The target was ribonuclease P protein component 1 from Euryarchaeota, represented by this sequence: MNHIILLGKQVEVIQSSNRYEVGIKGLVVEDTKNTIKIRTEKGVKILIKNSIILMINDKKIDGNLLIGKEEERIKRM

The starting binder was an antibody Fv with this sequence: VH: QVQLVQSGAEVKKPGASVKVSCKAFGYTFTDYSMHWVRQAPGQGLEWVGWIRPDDGETRYAQKFQGRVTMTRDTSISTAYMELSRLRSDDTAVYYCARGTTKYWGYADSWGQGTMVTVSS VL: DIQMTQSPSSVSASVGDRVTIACQASQYIYNYLNWYQQRPGKAPQLLIYAASSLHSGVPSRFSGSGSGTDFTLTINSLQPEDFATYYCQQDDSLPLTFGGGTKLEIK

Structure prediction before any mutation:
Amino acid sequence: MNHIILLGKQVEVIQSSNRYEVGIKGLVVEDTKNTIKIRTEKGVKILIKNSIILMINDKKIDGNLLIGKEEERIKRM
Amino acid sequence: QVQLVQSGAEVKKPGASVKVSCKAFGYTFTDYSMHWVRQAPGQGLEWVGWIRPDDGETRYAQKFQGRVTMTRDTSISTAYMELSRLRSDDTAVYYCARGTTKYWGYADSWGQGTMVTVSS
Amino acid sequence: DIQMTQSPSSVSASVGDRVTIACQASQYIYNYLNWYQQRPGKAPQLLIYAASSLHSGVPSRFSGSGSGTDFTLTINSLQPEDFATYYCQQDDSLPLTFGGGTKLEIK
């Protein structure tokens, strides 16, 4: 599985176990083991990675593939 | 029952423009993306682009960027594709196809197709 | 852009035969792979989505398998109405791209 660098990326939630999260978009400002924090026009949102599918640069990214801190994902290359 | 009904066949000269319509029936138009796909005679399928009907957001395949415009009128549940500066190699059947979410995905319903012929 | 390569480009088979069609993606696309059937003179129709899920109303003789880059469509016990062209298509990322098609001809 390839890694993805999340910090600084513009992302949009296209699928979520919480339907009210669908359509939330913003800039990733924090990347933890199980969550990402994004800055949106309506404030800061914290998303649980294993509950979402993101769109990043016109590509679907399953949040389960993003589990782990960014430096740990990079080492798994 | 989901149905997509397209406008009729068009014959155009090189340099002209064409606008194809796709009227949607049997579902909430703004809840599903709309794709446009073309097929030249005897050839395979080629994705032209995509529109999200609720906000009008679009994406186009690179080869059509600058020549294609996709729009919609939500009051009549109709999507449009306009292709300008037509060339003979734009001769194809143009399909609209409904995605399964507001975002892109597989197409579970297709229009009947609109033949566009570009000849001098 | 993700290129989709189908093989064979055409195949001749008899009613009752088992036919397999291969599709290969130029990048890893997980299970974001769909199959369409297009009968002569008709619009395409969805057969399989997410690599292996049958679309509503599709006969069970159709099946899809694979993940990542290599995918297969299988038709068990070929019927006369299966005479058509088959396309794979990825929906992992934009632009959406199709394979070149496989024309299935009945002997």

Binder residues are labelled VH or VL and numbered sequentially along each chain. None of the binders was made or assayed, and all structures and effects on binding were computed.

The site lay mainly on target strands, with E12 and I14 forming one patch and M55, K59, K60 and the loop residue D58 another. In the starting model, VH R52 and VH Y103 engaged the first patch, while VH R59, VH W104, VL Y32 and VL residues 91 to 94 engaged the second. VL Y30 rested against target L65 in a helix. Each variant was built from and compared with the best design so far, termed the incumbent.

## Variant 1

The first variant combined VL Y32D with VL D92N, and its predicted affinity was about that of the starting design, which remained the incumbent. In CDR-L1, aspartate only grazed target K60, against which tyrosine had packed. In CDR-L3, asparagine lost the salt bridge to target K59 but kept the packing and the main-chain hydrogen bond to target K60. Neither the ring nor that salt bridge appeared essential.

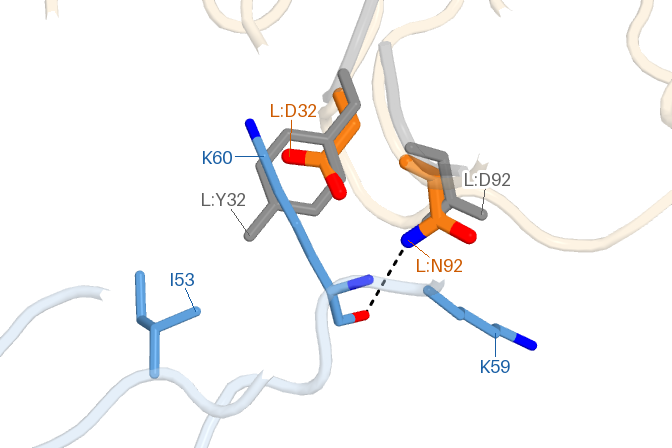
VL D92N and VL Y32D are shown with target I53, K59 and K60, with old side chains in gray, new ones in orange and target residues in blue. Here and below, any dashes link polar atoms that lie close in one sampled model; the text goes by what most predictions agree on, which may be fewer bonds.

## Variant 2

VH R59H and VH Y103K, applied together, yielded a much looser predicted binder. The CDR-H2 arginine had formed a salt bridge with target D58, while the CDR-H3 tyrosine had hydrogen-bonded to target E12 and lain against E12 and I14. The variant could not be placed reliably. Histidine is shorter than arginine and mostly neutral, and lysine lacks a flat ring, so either change may have been costly.

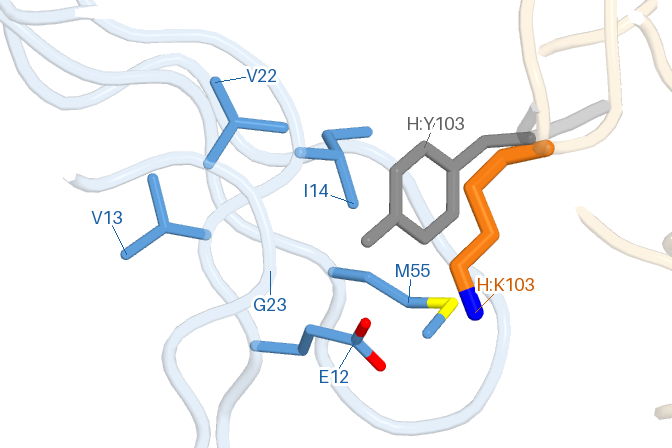
VH Y103K is overlaid on the incumbent's pose near target E12, I14 and M55.

## Variant 3

Introducing VH Y103E and VL Y28F greatly weakened predicted binding and left the binding geometry uncertain. VL Y28, in CDR-L1, had only brushed target K59, which made the VH change the likelier cause. Glutamate would remove the ring from target I14 and bring a negative charge close to target E12.

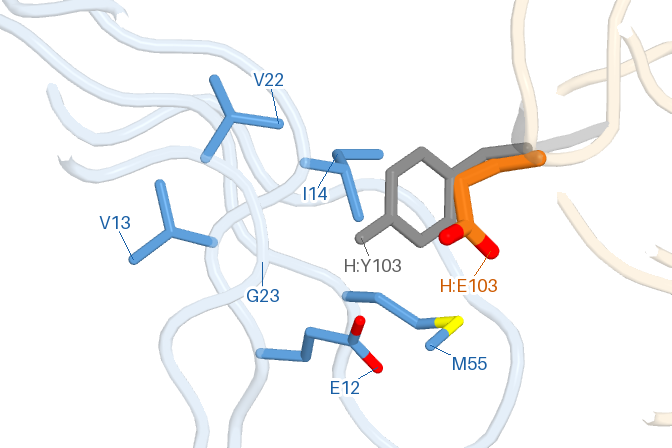
VH Y103E is superimposed on the incumbent's pose beside target E12, I14 and V22.

## Variant 4

With VH M34I and VH T101N, computed affinity was neither appreciably raised nor lowered, and the changes were not kept. Neither position, in CDR-H1 and CDR-H3 respectively, made a persistent target contact before or after. VH Y103 gained packing against target M55, without evident benefit.

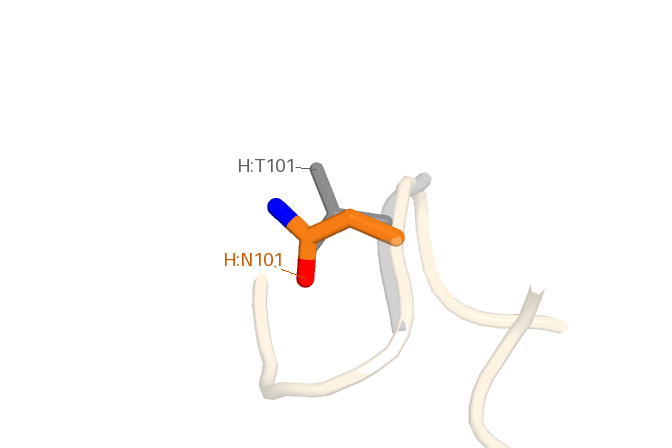
VH T101N is shown with no target residue close enough to be drawn.

## Variant 5

VL D92Q with VL S93V gave a binder predicted to be roughly equivalent to the incumbent, which stood. Glutamine gave up the salt bridge and packing with target K59, kept the main-chain bond to target K60 and added a hydrogen bond to that residue's backbone. Valine lay against target K59 as serine had. The negative charge at VL 92 again seemed dispensable.

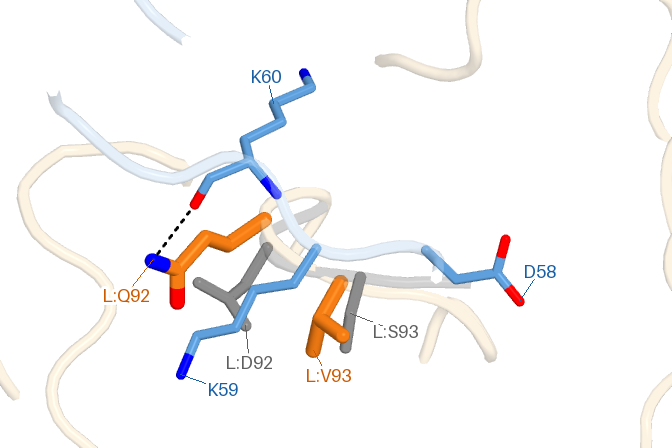
VL D92Q and VL S93V appear with target D58, K59 and K60.

## Variant 6

Pairing VH R52Y with VL D91N sharply weakened modelled binding. The CDR-H2 arginine had formed a salt bridge with target E12, and the CDR-L3 aspartate had made both a salt bridge and a backbone hydrogen bond to target K60. No dependable pose emerged. Neutralizing both binder residues was a plausible cause, although their shares could not be separated.

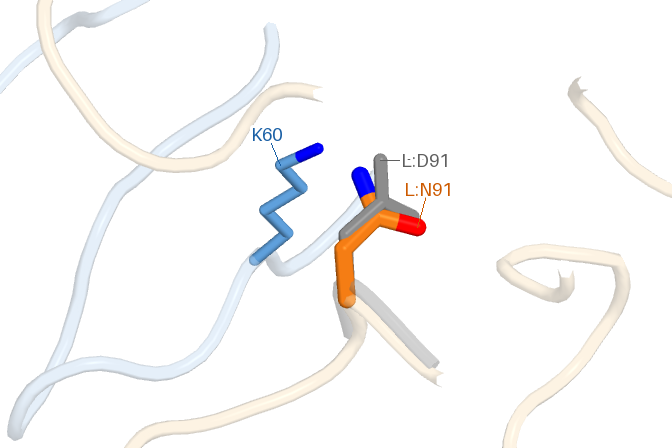
VL D91N is laid onto the incumbent's pose next to target K60.

## Variant 7

For VH W104E with VL D92Y, expected affinity stayed near that of the incumbent, which was retained. The CDR-H3 tryptophan had spanned target M55, D58, K59 and K60, whereas glutamate made a salt bridge to K60. The new VL tyrosine lost the salt bridge to target K59 but packed against both lysines and preserved the main-chain bond. Elsewhere, VH E57 paired with target K25 while approaching the like-charged target E12, and VH Y103 exchanged packing against target E12 for V22. Gains and losses may have cancelled.

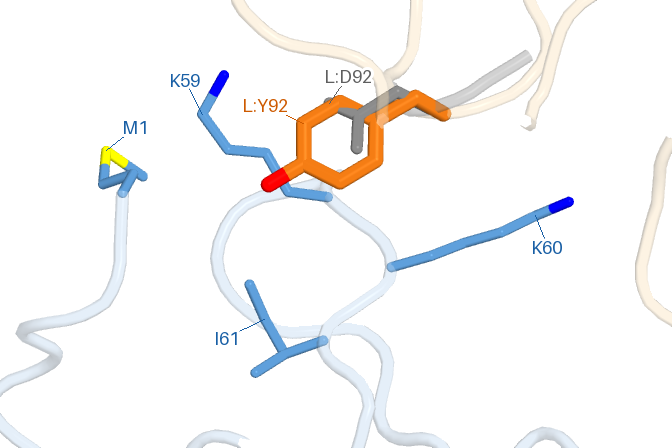
VL D92Y is shown among target M1, K59, K60 and I61.

## Variant 8

VL D91S and VL S93P produced a far looser binder in the prediction, with no reliable placement on the target. Serine could not reproduce the aspartate's charge pairing with target K60. Proline, replacing a serine that had touched target K59, may also have distorted a loop that bound partly through its backbone.

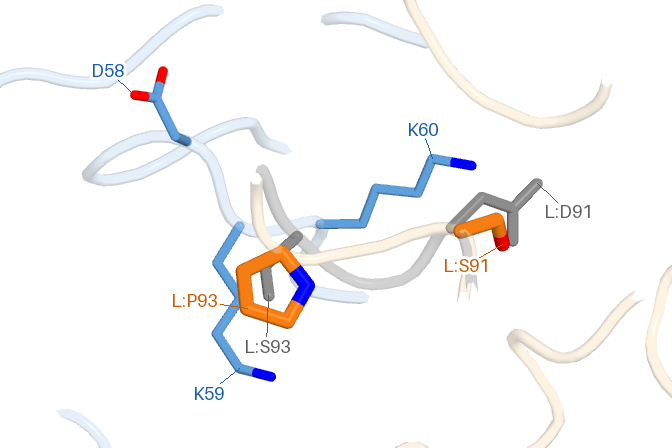
VL D91S and VL S93P are overlaid on the incumbent's pose with target D58, K59 and K60.

## Variant 9

The adjacent changes VL S93Y and VL L94N severely weakened computed binding. The serine had contacted target K59, and the leucine had packed against target D58 while sharing a main-chain hydrogen bond with it. The new contacts could not be established. Tyrosine may have been too bulky, or polar asparagine a poor substitute for the leucine's hydrocarbon surface.

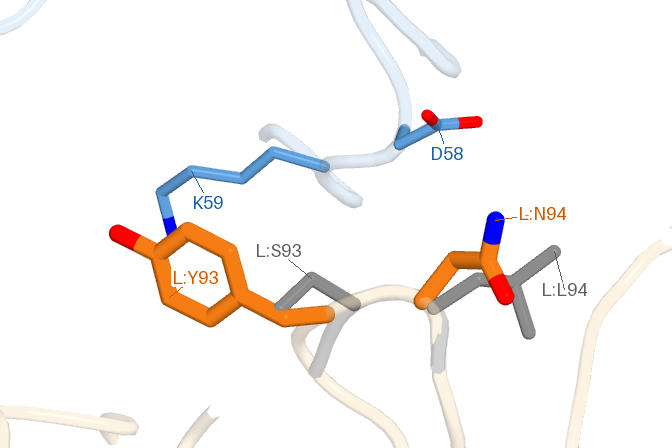
VL S93Y and VL L94N are drawn beside target D58 and K59.

## Variant 10

When VL Y32L was combined with VL D92P, predicted affinity fell far below the incumbent's. The pose was uncertain, but proline lacks the amide hydrogen and restricts the backbone, so it could have disrupted the main-chain bond between VL 92 and target K60. Losing the VL Y32 ring from the same lysine seemed a weaker explanation, since variant 1 had tolerated that.

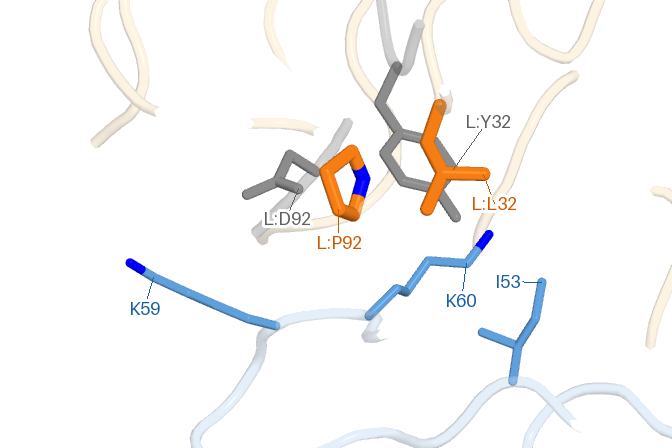
VL D92P and VL Y32L appear with target I53, K59 and K60.

## Variant 11

VH Y103K and VL S93K, applied to the incumbent, yielded a much looser modelled binder whose orientation was unresolved. The VH change again removed the tyrosine that had covered target E12 and I14. The VL change put a positive charge where serine had touched target K59, possibly adding repulsion.

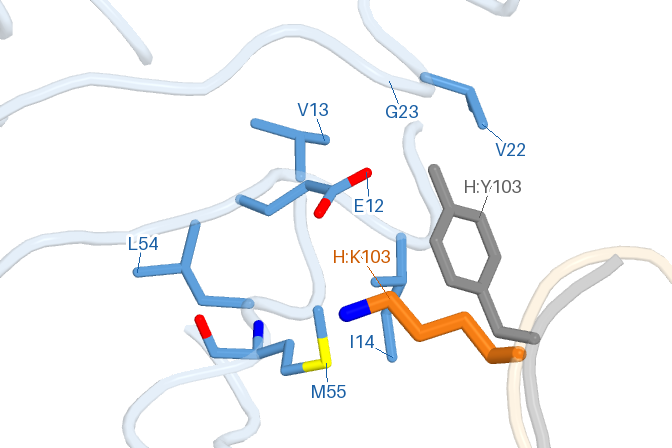
VH Y103K is superimposed on the incumbent's pose near target E12, I14, L54 and M55.

## Variant 12

Introducing VH R59Q with VL D91S weakened predicted binding. The original residues had formed salt bridges with target D58 and K60 respectively, and the variant had no trustworthy pose. Glutamine and serine can hydrogen-bond but carry no charge, suggesting that polarity alone was insufficient at one or both positions.

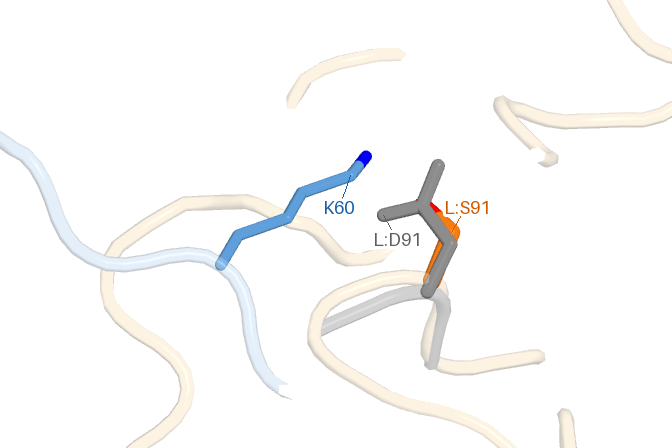
VL D91S is laid onto the incumbent's pose beside target K60.

## Variant 13

With VL S93T and VL L96V, predicted affinity was raised, and this variant became the incumbent. Threonine packed against target K59 as serine had, and VL 96 made no lasting target contact as either leucine or valine. VH R59, however, gained packing against target D58. The two β-branched residues may have adjusted CDR-L3 and its surroundings, but the contacts did not reveal which change mattered.

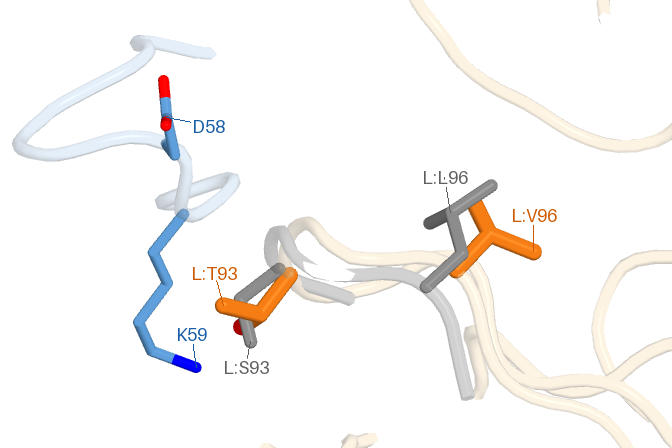
VL S93T and VL L96V are shown with target D58 and K59.

## Variant 14

VL Y32E and VL D91Y, applied to the new incumbent, gave a binder expected to be far looser. Both original residues had engaged target K60, and the variant could not be positioned with confidence. An acid at VL 32 apparently did not make up for a bulky, neutral ring in place of VL D91.

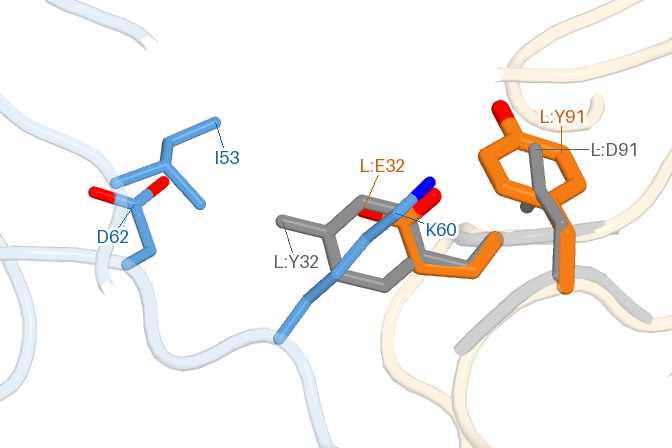
VL Y32E and VL D91Y are overlaid on the incumbent's pose near target I53, K60 and D62.

## Variant 15

Combining VH Y103K with VL Y28W greatly weakened computed binding and left no credible pose. In the incumbent, VL Y28 had rested against target M1, and VH Y103 against target E12 and I14. Lysine at VH 103 had now fared badly alongside three different changes, which implicated it without isolating it.

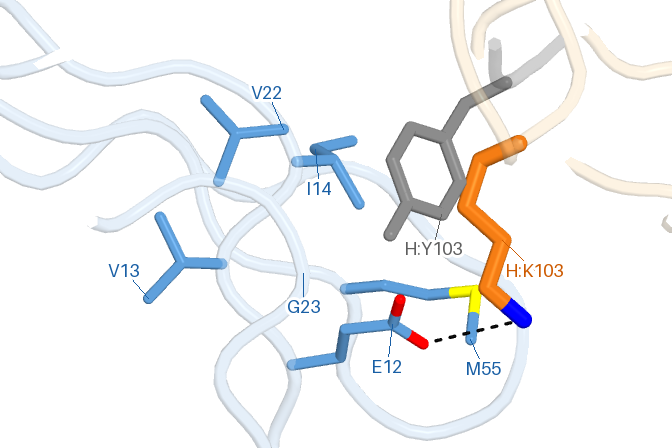
VH Y103K is drawn with target E12, I14, V22 and M55.

## Variant 16

For VH T100P with VL D92L, modelled affinity rose, and both changes joined VL S93T and VL L96V in the incumbent. Leucine exchanged the salt bridge to target K59 for packing against K59 and K60, keeping the main-chain bond to the latter. VL T93 also gained a hydrogen bond to the backbone of target D58. The long aliphatic stems of the lysines plausibly suited a hydrophobic neighbour. VH 100 had no stable target contact before or after, although proline may have contributed by stiffening CDR-H3.

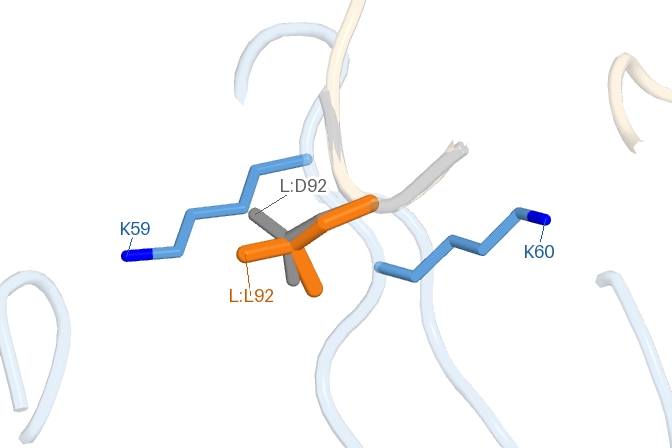
VL D92L appears next to target K59 and K60.

## Variant 17

VH W104Y together with VL L94H yielded a much looser predicted binder. Tyrosine kept the tryptophan's packing against target M55 and K60 and its backbone hydrogen bond to K60. It lost the packing against target D58 and K59, instead hydrogen-bonding to the D58 backbone. Histidine retained the leucine's contacts with target D58. Reduced nonpolar surface may have mattered, but these modest differences did not fully explain so large a decline.

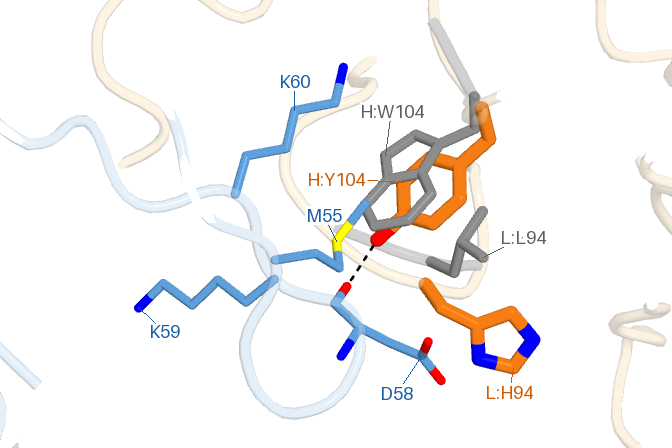
VH W104Y and VL L94H are shown with target M55, D58, K59 and K60.

## Variant 18

The reversions VL L92D and VL V96L sharply weakened predicted binding. Aspartate recovered the salt bridge to target K59 but lost the packing against K59 and K60, while VL 96 still made no regular target contact. Target D58 also lost its packing with VH R59 and its backbone hydrogen bond from VL T93. Because VH P100 and VL T93 remained, the incumbent's advantage appeared to depend on VL L92, VL V96 or both.

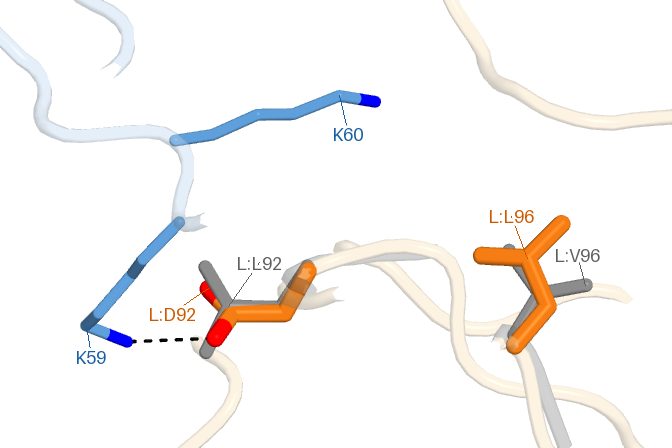
VL L92D and VL V96L are drawn with target K59 and K60.

## The final design and the preferences of the site

The best design was variant 16, which carried VH T100P, VL D92L, VL S93T and VL L96V. It was predicted to bind far better than the starting Fv, and its interface was modelled with moderate confidence. Its sequence was: VH: QVQLVQSGAEVKKPGASVKVSCKAFGYTFTDYSMHWVRQAPGQGLEWVGWIRPDDGETRYAQKFQGRVTMTRDTSISTAYMELSRLRSDDTAVYYCARGPTKYWGYADSWGQGTMVTVSS VL: DIQMTQSPSSVSASVGDRVTIACQASQYIYNYLNWYQQRPGKAPQLLIYAASSLHSGVPSRFSGSGSGTDFTLTINSLQPEDFATYYCQQDLTLPVTFGGGTKLEIK

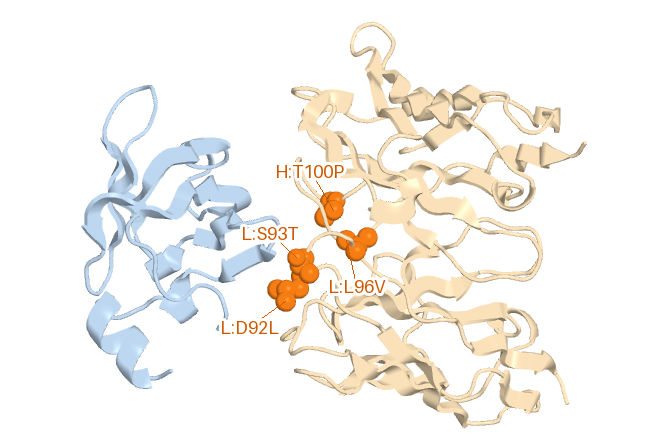
The final complex is shown with the target in pale blue, the binder in pale orange and the side chains that differ from the start as orange spheres.

The predictions favored a binder that held target D58 to K60 through CDR-L3 backbone hydrogen bonds and surrounded them with packing. This meant leucine at VL 92 against the two lysines, a compact threonine at VL 93 and leucine at VL 94, with VL V96 and VH P100 as possible indirect support. Aromatic residues covered the neighbouring surface, with VH Y103 on target E12 and I14, VH W104 on target M55 and D58 to K60, and VL Y30, which was never varied, on target L65. The ring at VL 32 seemed more replaceable, and glutamate at VH 104 was tolerated in one pairing.

Charge was favored selectively. The best design kept arginines at VH 52 and VH 59, opposite target E12 and D58. Every variant lacking VL D91 had weaker predicted binding, although the final model showed only its backbone hydrogen bond to target K60 and no salt bridge. Because all changes came in pairs, these assignments remained inferences. Within that limit, the predictions argued against removing those three charges, placing a charged residue at VH 103, introducing proline at VL 92 or VL 93, or using a large side chain at VL 93 or a polar one at VL 94.